# Mutating an antibody interface against 7,8-dihydroneopterin aldolase

The target is 7,8-dihydroneopterin aldolase from Chitinophagaceae.

Target sequence: MFVIQLNNLEFFAHHGIHEEERILGNSFIVNLSCSLKTYVDGVNKIEETVNYVSVYDIVKKRMAIPTPLLETVAKEIADEIAESDKRIQRIAVSIEKKGPPVAGMQGSVAVQYLKGF

Starting antibody Fv, numbered sequentially along each chain: VH: QVQLVQSGAEVKKPGASVKVSCKASGYTFTDSLMNWVRQATGQGLEWMGWMSNKSGRIGYAQKFQGRVTMTRNTSISTAYMELSSLRSEDTAVYYCARYYWVKTKGGPRLEAVWGQGTTVTVSS VL: QSVLTQPPSVSAAPGQKVTISCSGSSSNIGSMFVYWYQQLPGTAPKLLIYSDDERPSGIPDRFSGSKSGTSATLGITGLQTGDEADYYCGTWDSSLGRAGVFGGGTKLTVL

Predicted structure:
């Protein structure tokens, strides 16, 4: 079983529960992994593995739509990737918000959605 | 469709305060953020702060912290910016600008509308 | 001075292309969305570009934005005399507590 990972994808996007966040925007880091359902032979052609360019385009398109909850974004990214390639068995999507608007908090906040686990 | 109409020009003495109003008209139904920006004659734009439409949460520029107060009266759709302890360097045109998302067939688009500007002159 | 650096002026003939640069840092352009504004003489600014490269409704596609590293660029093609204006870049600066910052502006002259 092969796992294709897209690591540390950086986005500027307009997600957040607060109104000002959806106008001002924030920095996000997306990590995701895709694993194939069944695999018995070696991978010899690009068609036989996950097209990470297409997966990236799905992530990019969804991140461009302002959304209050990151949970919604993560789930919809995973669902669209699963629909785009039926060979995918499992998808993990992590979305990290840099500098969350929580008084006194240092660091970041993230959500993760697991599909097919 | 959204218009912002600001209060008229003001002439003030040093040490006084000024309160500029910005009345929204037209229909709005989405998230929005009011910004206040000023521009001295022949100079560039200077950001003063933002205020969230729904919650009234505020971010002031550090330069104006302690001198600026942004408020709103939602019943008459009017935002206010008050600047105290005026100095001659505060002579400028003061703009309100509302940014908001609209839904379009091609997906959400950010729109902005600016008020016409309010000239504030500070002289002795 | 301005946190973001723009050339003070640019010029080109009608029908030509012009670019206007905006240089910043990792705490602003490098990590936050860039906005572009047009200010026609005697008028309030107008938003041309948001989120680095997106246009509000009603802005023609001959106006474009792009960003690379800590620099942003406004492109204007098919230049018209009505494009004579001051152009400002703007963004937010994370090192200043998400404060708004503007470039000093660029005067575009159409010859």
């Amino acid at each position: 079983m092969f796992v294709i990972q897209l690591n540390n994808l950086e986005f500027f996007a307009h997600h957040g529960i607060h109104e000002e966040e959806r106008i001002l925007g924030n920095s996000f880091i997306v990590n995701l992994s895709c694993s194939l359902k069944t695999y018995v032979d070696g991978v010899n052609k690009i068609e036989e593995t996950v097209n990470y360019v297409s997966v990236y385009d799905i992530v990019k398109k969804r991140m461009a739509i302002p959304t209050p909850l990151l949970e919604t974004v993560a789930k919809e990214i995973a669902d669209e990737i699963a629909e785009s390639d039926k060979r995918i068995q499992r998808i993990a999507v992590s979305i990290e918000k840099k500098g969350p608007p929580v008084a006194g908090m240092q660091g970041s906040v993230a959500v993760q959605y697991l599909k097919g686990f | 469709q959204v218009q912002l109409v600001q209060s008229g020009a003001e002439v003030k003495k040093p040490g006084a305060s000024v309160k500029v109003s910005c009345k929204a008209s037209g229909y709005t139904f989405t998230d929005s953020l009011m910004n206040w920006v000023r521009q001295a004659t022949g100079q560039g734009l200077e950001w003063m702060g933002w205020m969230s439409n729904k919650s009234g949460r505020i971010g002031y520029a550090q330069k104006f912290q302690g001198r600026v107060t942004m408020t709103r009266n939602t019943s008459i759709s009017t935002a206010y910016m008050e600047l105290s302890s005026l100095r001659s360097e505060d002579t400028a045109v003061y703009y309100c600008a509302r940014y908001y998302w609209v839904k379009t067939k091609g997906g959400p688009r950010l729109e902005a509308v600016w008020g016409q500007g309010t000239t504030v002159t500070v002289s002795s | 001075q301005s946190v973001l650096t723009q050339p003070p002026s640019v010029s080109a003939a009608p029908g030509q292309k012009v670019t206007i640069s905006c240089s910043g840092s990792s705490s602003n352009i490098g990590s936050m969305f860039v906005y572009w504004y047009q200010q026609l003489p005697g008028t309030a600014p107008k938003l041309l570009i948001y989120s680095d490269d997106e246009r509000p409704s009603g802005i023609p596609d001959r106006f474009s934005g792009s960003k690379s590293g800590t620099s942003a660029t406004l492109g204007i093609t098919g230049l018209q005399t009505g494009d004579e204006a001051d152009y400002y870049c703007g963004t937010w600066d994370s090192s200043l507590g998400r404060a708004g910052v503007f470039g000093g502006g660029t005067k575009l002259t159409v010859l």

All structures and binding effects here are computed predictions, and none has been checked by experiment.

## The heavy chain around target Glu19 and Glu20

The first variant changes heavy-chain leucine 33 to phenylalanine and serine 52 to glycine. In the starting design, our initial reference, the leucine rests against target Glu20, Ile23 and Leu24, and the serine hydrogen-bonds to target Glu19. The predicted effect is positive, and this variant becomes the reference.

The phenylalanine keeps the same partners, while the glycine only grazes the target. Nearby, heavy-chain Ser55 gains hydrogen bonds to both glutamates, although some other contacts with target Glu19 disappear. Removing a side chain may let the loop settle differently, but either mutation could be responsible.

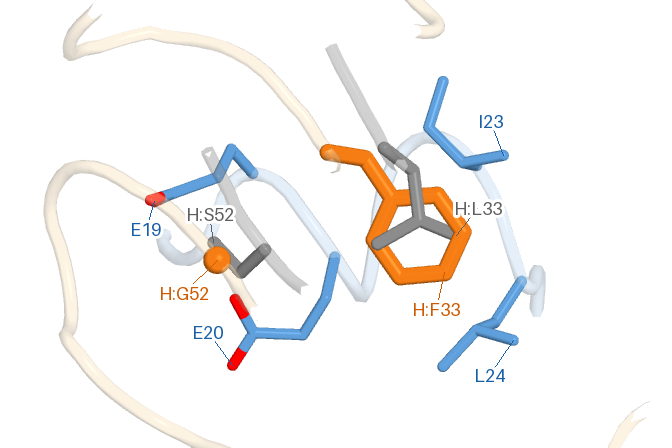
Heavy-chain leucine 33 to phenylalanine and serine 52 to glycine, with old side chains gray, new ones orange, and target Glu19, Glu20, Ile23 and Leu24 blue. These views use one predicted model apiece and draw its polar contacts as dashes; only those that persist from model to model count as bonds in the text.

Next come heavy-chain serine 32 to arginine and arginine 57 to serine. The original serine brushes target Glu19, while the original arginine forms a salt bridge with target Glu20 and contacts target His18 and the Pro101 backbone. The predicted effect is strongly negative, so neither is kept.

Heavy-chain Arg32 makes a salt bridge to target Glu19, but heavy-chain Ser57 offers only a hydrogen bond to target Glu20. Heavy-chain Asn53 and Lys54 lose their backbone hydrogen bonds to target Glu19, and heavy-chain Asp31 loses its salt bridge to target Arg22. A new charge pair apparently cannot replace this network.

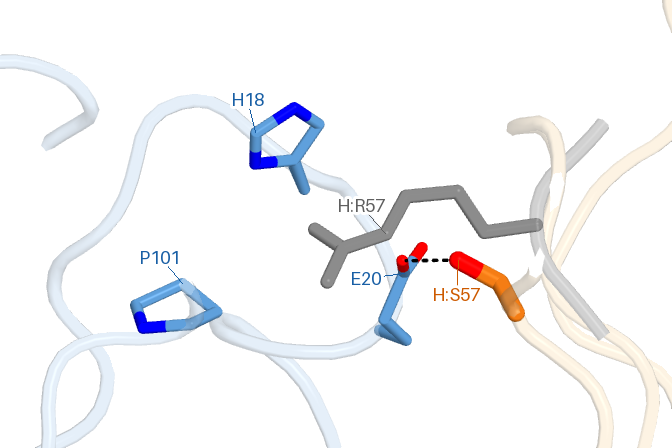
Heavy-chain arginine 57 to serine, beside target His18, Glu20 and Pro101.

## Around target Ile23 and Leu24

Heavy-chain tyrosine 99 to leucine is paired with light-chain arginine 98 to tyrosine. The old tyrosine lies against target Ile23, and the arginine skims target Leu24, Gly25 and Asn26. The pair has a negative predicted effect, and the reference stands. The leucine still meets target Ile23, but the new tyrosine finds no stable partner. The cost could come from losing either the heavy-chain ring or the arginine's polar reach.

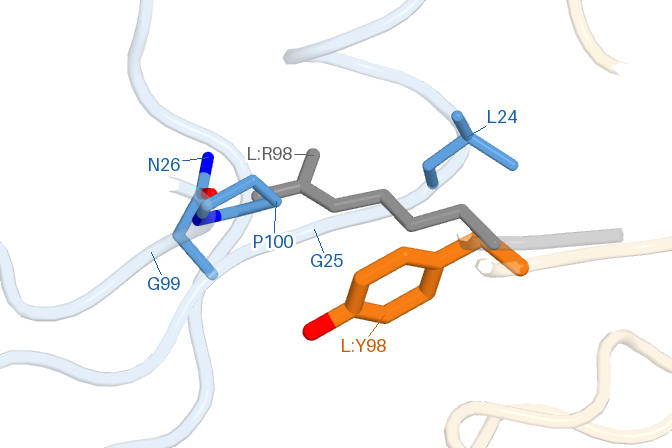
Light-chain arginine 98 to tyrosine, near target Leu24, Gly25 and Asn26.

Another variant changes heavy-chain leucine 110 to methionine and light-chain tryptophan 92 to tyrosine, where the old residues touch target Ile23 and Leu24, respectively. Here the predicted effect is positive, and both mutations are carried forward. Each replacement keeps its partner, and light-chain Arg98 gains a hydrogen bond to target Asn26. Flexible methionine or the smaller ring may fit this hydrophobic patch better, though the contacts do not say which.

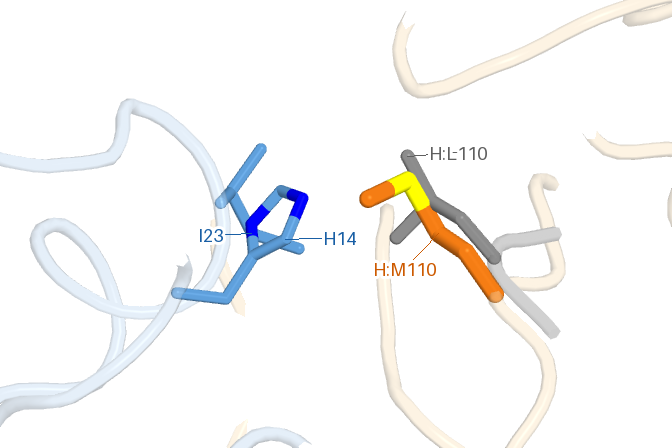
Heavy-chain leucine 110 to methionine, with target His14 and Ile23.

Light-chain serine 94 to threonine and arginine 98 to phenylalanine follow. The serine has no lasting target contact, whereas the arginine now leans on target Leu24 and bonds to target Asn26. With a negative predicted effect, the variant is set aside. Neither new residue engages the target consistently, although light-chain Met32 gains contact with target Leu24. Phenylalanine's inability to replace the arginine's polar interactions is a plausible cause.

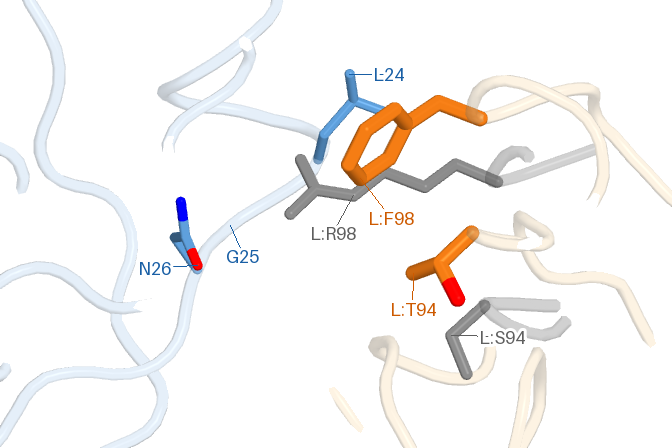
Light-chain arginine 98 to phenylalanine and serine 94 to threonine, with target Leu24, Gly25 and Asn26.

The next variant returns heavy-chain phenylalanine 33 to leucine and changes heavy-chain tyrosine 99 to glutamate. Both rings touch target Ile23, and the phenylalanine also meets target Glu20 and Leu24. The predicted effect is negative, leaving the reference in place. The leucine retains those partners, but the glutamate scarcely reaches target Ile23, and heavy-chain Trp101 loses contact with it. A carboxylate probably suits this nonpolar surface poorly.

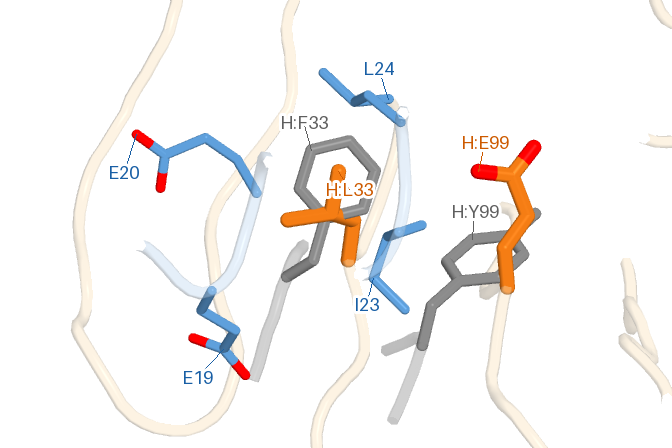
Heavy-chain phenylalanine 33 to leucine and tyrosine 99 to glutamate, facing target Glu19, Glu20, Ile23 and Leu24.

## Target Phe12, His14 and the neighboring helix

Light-chain phenylalanine 33 to isoleucine comes with light-chain serine 94 to threonine. The ring spans target Phe12, Ala13, His14 and Gly25, while the serine has no regular partner. The predicted effect is positive, making this the new reference.

The isoleucine touches only target Phe12, and the threonine stays unengaged. Light-chain Tyr35 and Ser51 lose hydrogen bonds to the target, while heavy-chain Trp101 gains packing against target Arg22. A smaller side chain might ease crowding, but these contacts do not readily explain the gain.

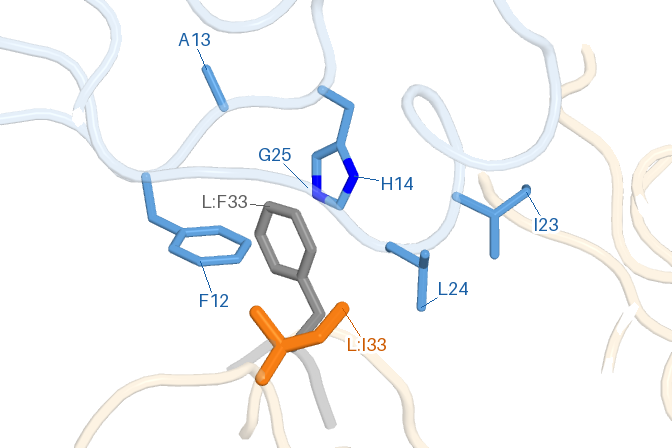
Light-chain phenylalanine 33 to isoleucine, beside target Phe12, Ala13, His14 and Gly25.

Heavy-chain glycine 52 to alanine is then combined with light-chain arginine 98 to phenylalanine. The glycine lightly touches target Glu19 and Glu20, as the arginine does target Leu24 and Gly25. A strongly negative predicted effect rules the pair out. The alanine presses against both glutamates and the phenylalanine against target Leu24, while heavy-chain Ser55 loses its contacts with target His18 and Glu20. Even a methyl group may crowd this heavy-chain loop.

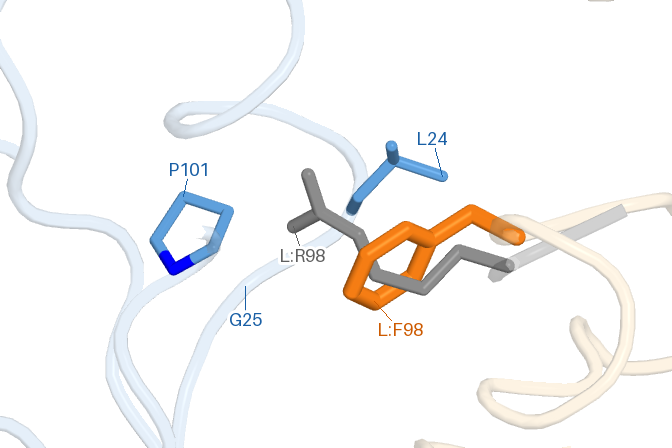
Light-chain arginine 98 to phenylalanine, near target Leu24, Gly25 and Pro101.

The following variant changes heavy-chain tryptophan 101 to isoleucine and light-chain isoleucine 33 to tryptophan. The existing tryptophan covers target His14, Arg22, Ile23 and Pro66 and hydrogen-bonds to the Arg22 backbone. The existing isoleucine touches target Phe12. The predicted effect is strongly negative, and both are discarded.

Heavy-chain Ile101 reaches only target Ile23, while light-chain Trp33 meets target Phe12 and His14. An indole on the light chain seemingly cannot replace the broad packing and hydrogen bond lost from the heavy chain.

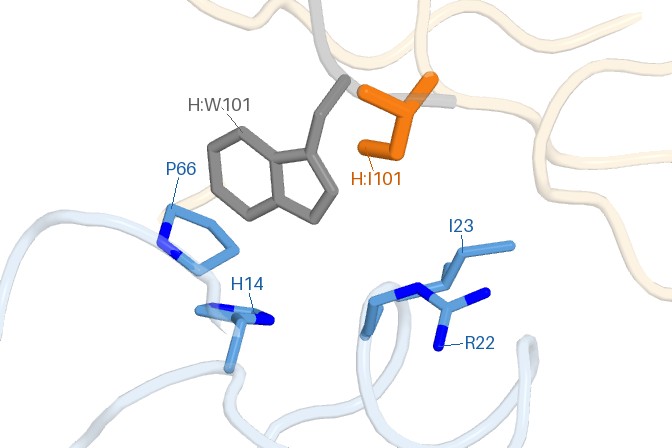
Heavy-chain tryptophan 101 to isoleucine, among target His14, Arg22, Ile23 and Pro66.

Heavy-chain tyrosine 99 to glutamate now accompanies light-chain isoleucine 33 to phenylalanine, replacing residues that contact target Ile23 and Phe12, respectively. The predicted effect comes out negative, so the reference holds. The glutamate stays against target Ile23, the phenylalanine recovers its broad contacts, and light-chain Tyr35 and Ser51 regain their hydrogen bonds. Charge beside a hydrophobic residue, the ring's bulk, or both may outweigh these additions.

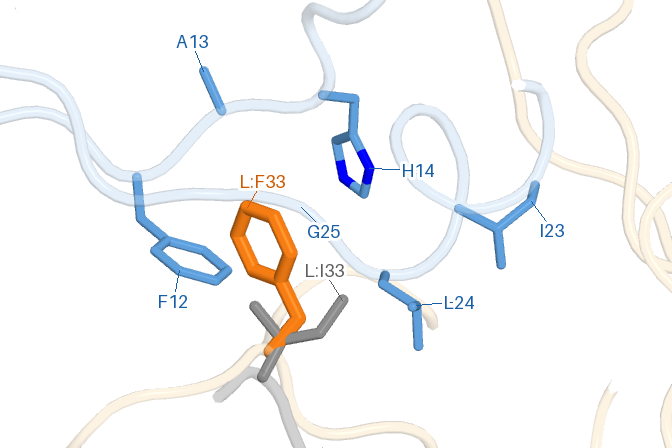
Light-chain isoleucine 33 to phenylalanine, with target Phe12, Ala13, His14 and Gly25.

Light-chain isoleucine 33 to phenylalanine is also tried with heavy-chain glycine 52 to alanine. The isoleucine sits against target Phe12, and the glycine just reaches target Glu19 and Glu20. This variant's predicted effect is strongly negative, and it is dropped. The ring's contacts return, but the alanine again meets both glutamates as heavy-chain Ser55 lets go of target His18 and Glu20. Both variants with this alanine fare very poorly, which suggests little room for a methyl group here.

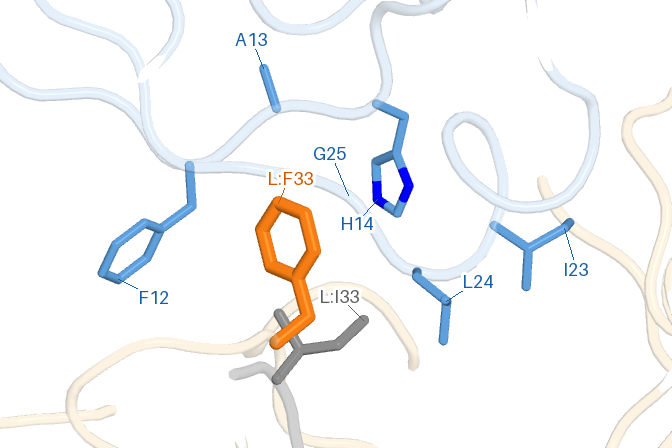
Light-chain isoleucine 33 to phenylalanine, near target Phe12, His14 and Ile23.

Another pairing joins light-chain isoleucine 33 to phenylalanine with heavy-chain serine 32 to alanine. The isoleucine contacts target Phe12, and the serine grazes target Glu19. The predicted effect is negative, and neither is adopted. The alanine remains marginal, while the phenylalanine again broadens the light-chain contacts. Although no variant isolates it, the pattern suggests that isoleucine fits better despite touching less.

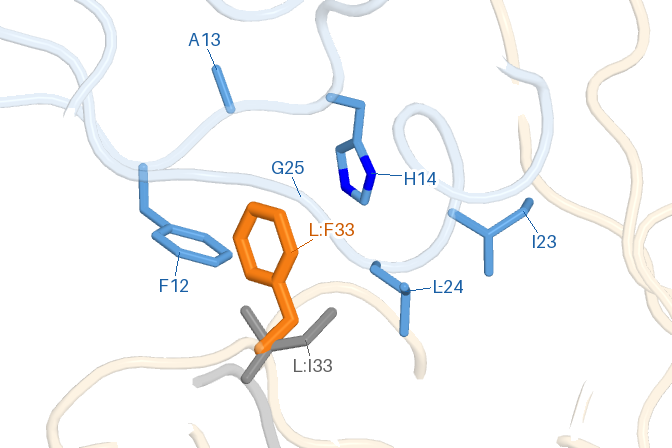
Light-chain isoleucine 33 to phenylalanine, shown with target Phe12, His14 and Gly25.

## Along the target from His14 to Leu24

Heavy-chain phenylalanine 33 to leucine is tested with heavy-chain lysine 103 to glutamate. The ring contacts target Glu20, Ile23 and Leu24, and the lysine has no persistent partner. The predicted effect is about neutral, and the reference is retained. The leucine loses target Leu24, while heavy-chain Ser55 shifts a hydrogen bond from target Glu20 to Glu19. Unless the mutations offset each other, either hydrophobic residue serves, hinting that glycine mattered more in the first variant.

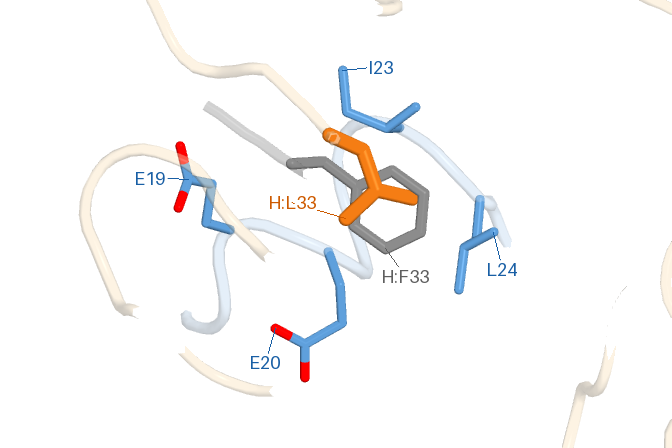
Heavy-chain phenylalanine 33 to leucine, beside target Glu19, Glu20, Ile23 and Leu24.

Next are heavy-chain tyrosine 99 to phenylalanine and light-chain serine 51 to asparagine. The tyrosine rests on target Ile23, and the serine hardly reaches target His14. Together they have a roughly neutral predicted effect and are not kept. The phenylalanine preserves the packing, suggesting that the hydroxyl is dispensable. The asparagine packs against target His14 and hydrogen-bonds to it, without evident net benefit.

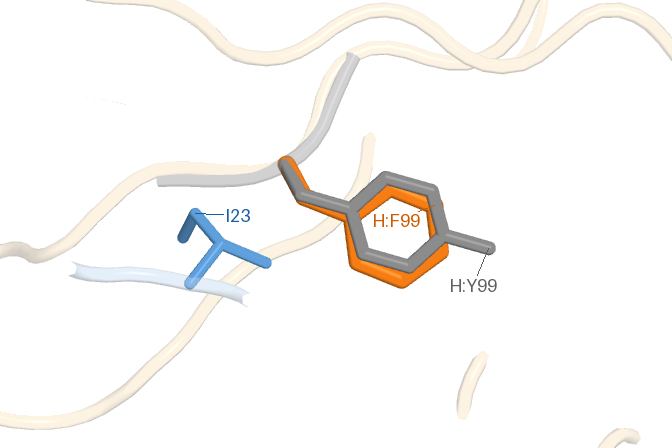
Heavy-chain tyrosine 99 to phenylalanine, next to target Ile23.

Heavy-chain serine 55 to isoleucine is combined with heavy-chain tyrosine 100 to valine. The serine touches target His18 and hydrogen-bonds to target Glu19 and Glu20, while the tyrosine brushes target Ile23. The predicted effect is strongly negative, and the reference stays. The modeled placement is too uncertain to read new contacts from. Isoleucine might disrupt the polar network, or the tyrosine might be needed to support its own loop.

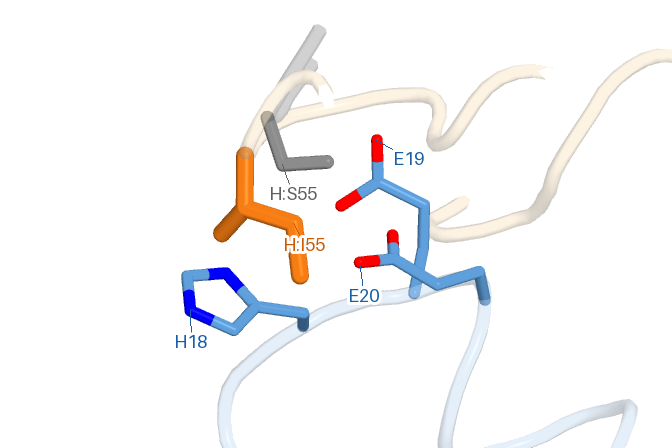
Heavy-chain serine 55 to isoleucine, overlaid on the reference's pose beside target His18, Glu19 and Glu20.

## The whole interface

The best design carries heavy-chain Phe33, Gly52 and Met110 with light-chain Ile33, Tyr92 and Thr94. Relative to the start, the predicted effect is strongly positive, with moderate confidence in the modeled interface.

Final sequence: VH: QVQLVQSGAEVKKPGASVKVSCKASGYTFTDSFMNWVRQATGQGLEWMGWMGNKSGRIGYAQKFQGRVTMTRNTSISTAYMELSSLRSEDTAVYYCARYYWVKTKGGPRMEAVWGQGTTVTVSS VL: QSVLTQPPSVSAAPGQKVTISCSGSSSNIGSMIVYWYQQLPGTAPKLLIYSDDERPSGIPDRFSGSKSGTSATLGITGLQTGDEADYYCGTYDTSLGRAGVFGGGTKLTVL

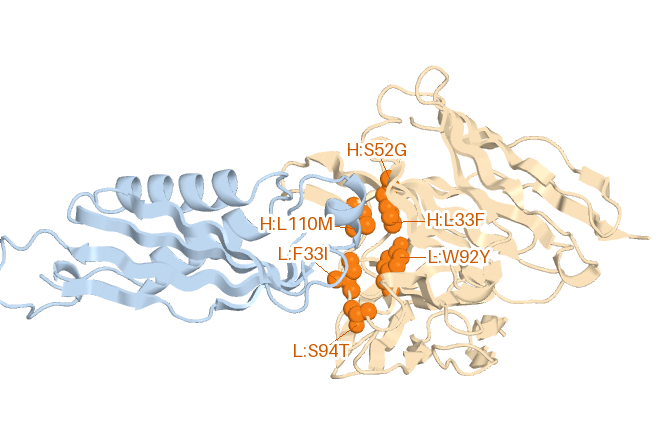
The final complex, with the target pale blue, the antibody pale orange and side chains that differ from the start as orange spheres.

Around target Glu19 and Glu20, the predictions favor a compact, polar heavy-chain loop: glycine at 52, backbone hydrogen bonds from 53 to 55, serine at 55 and a salt-bridging arginine at 57. Heavy-chain Asp31 complements target Arg22.

Over target Ile23 and Leu24, they favor phenylalanine or leucine at heavy-chain 33, an aromatic ring at heavy-chain 99, and heavy-chain Met110 together with light-chain Tyr92. Heavy-chain Trp101 supplies broad packing and a hydrogen bond, while light-chain 33 appears to prefer isoleucine to a large ring beside target Phe12.

As far as paired mutations can show, the predictions argue against arginine at heavy-chain 32, alanine at heavy-chain 52, glutamate at heavy-chain 99 and aromatic replacements for light-chain Arg98. They favor preserving the polar network and fitting the hydrophobic patch over simply adding contacts.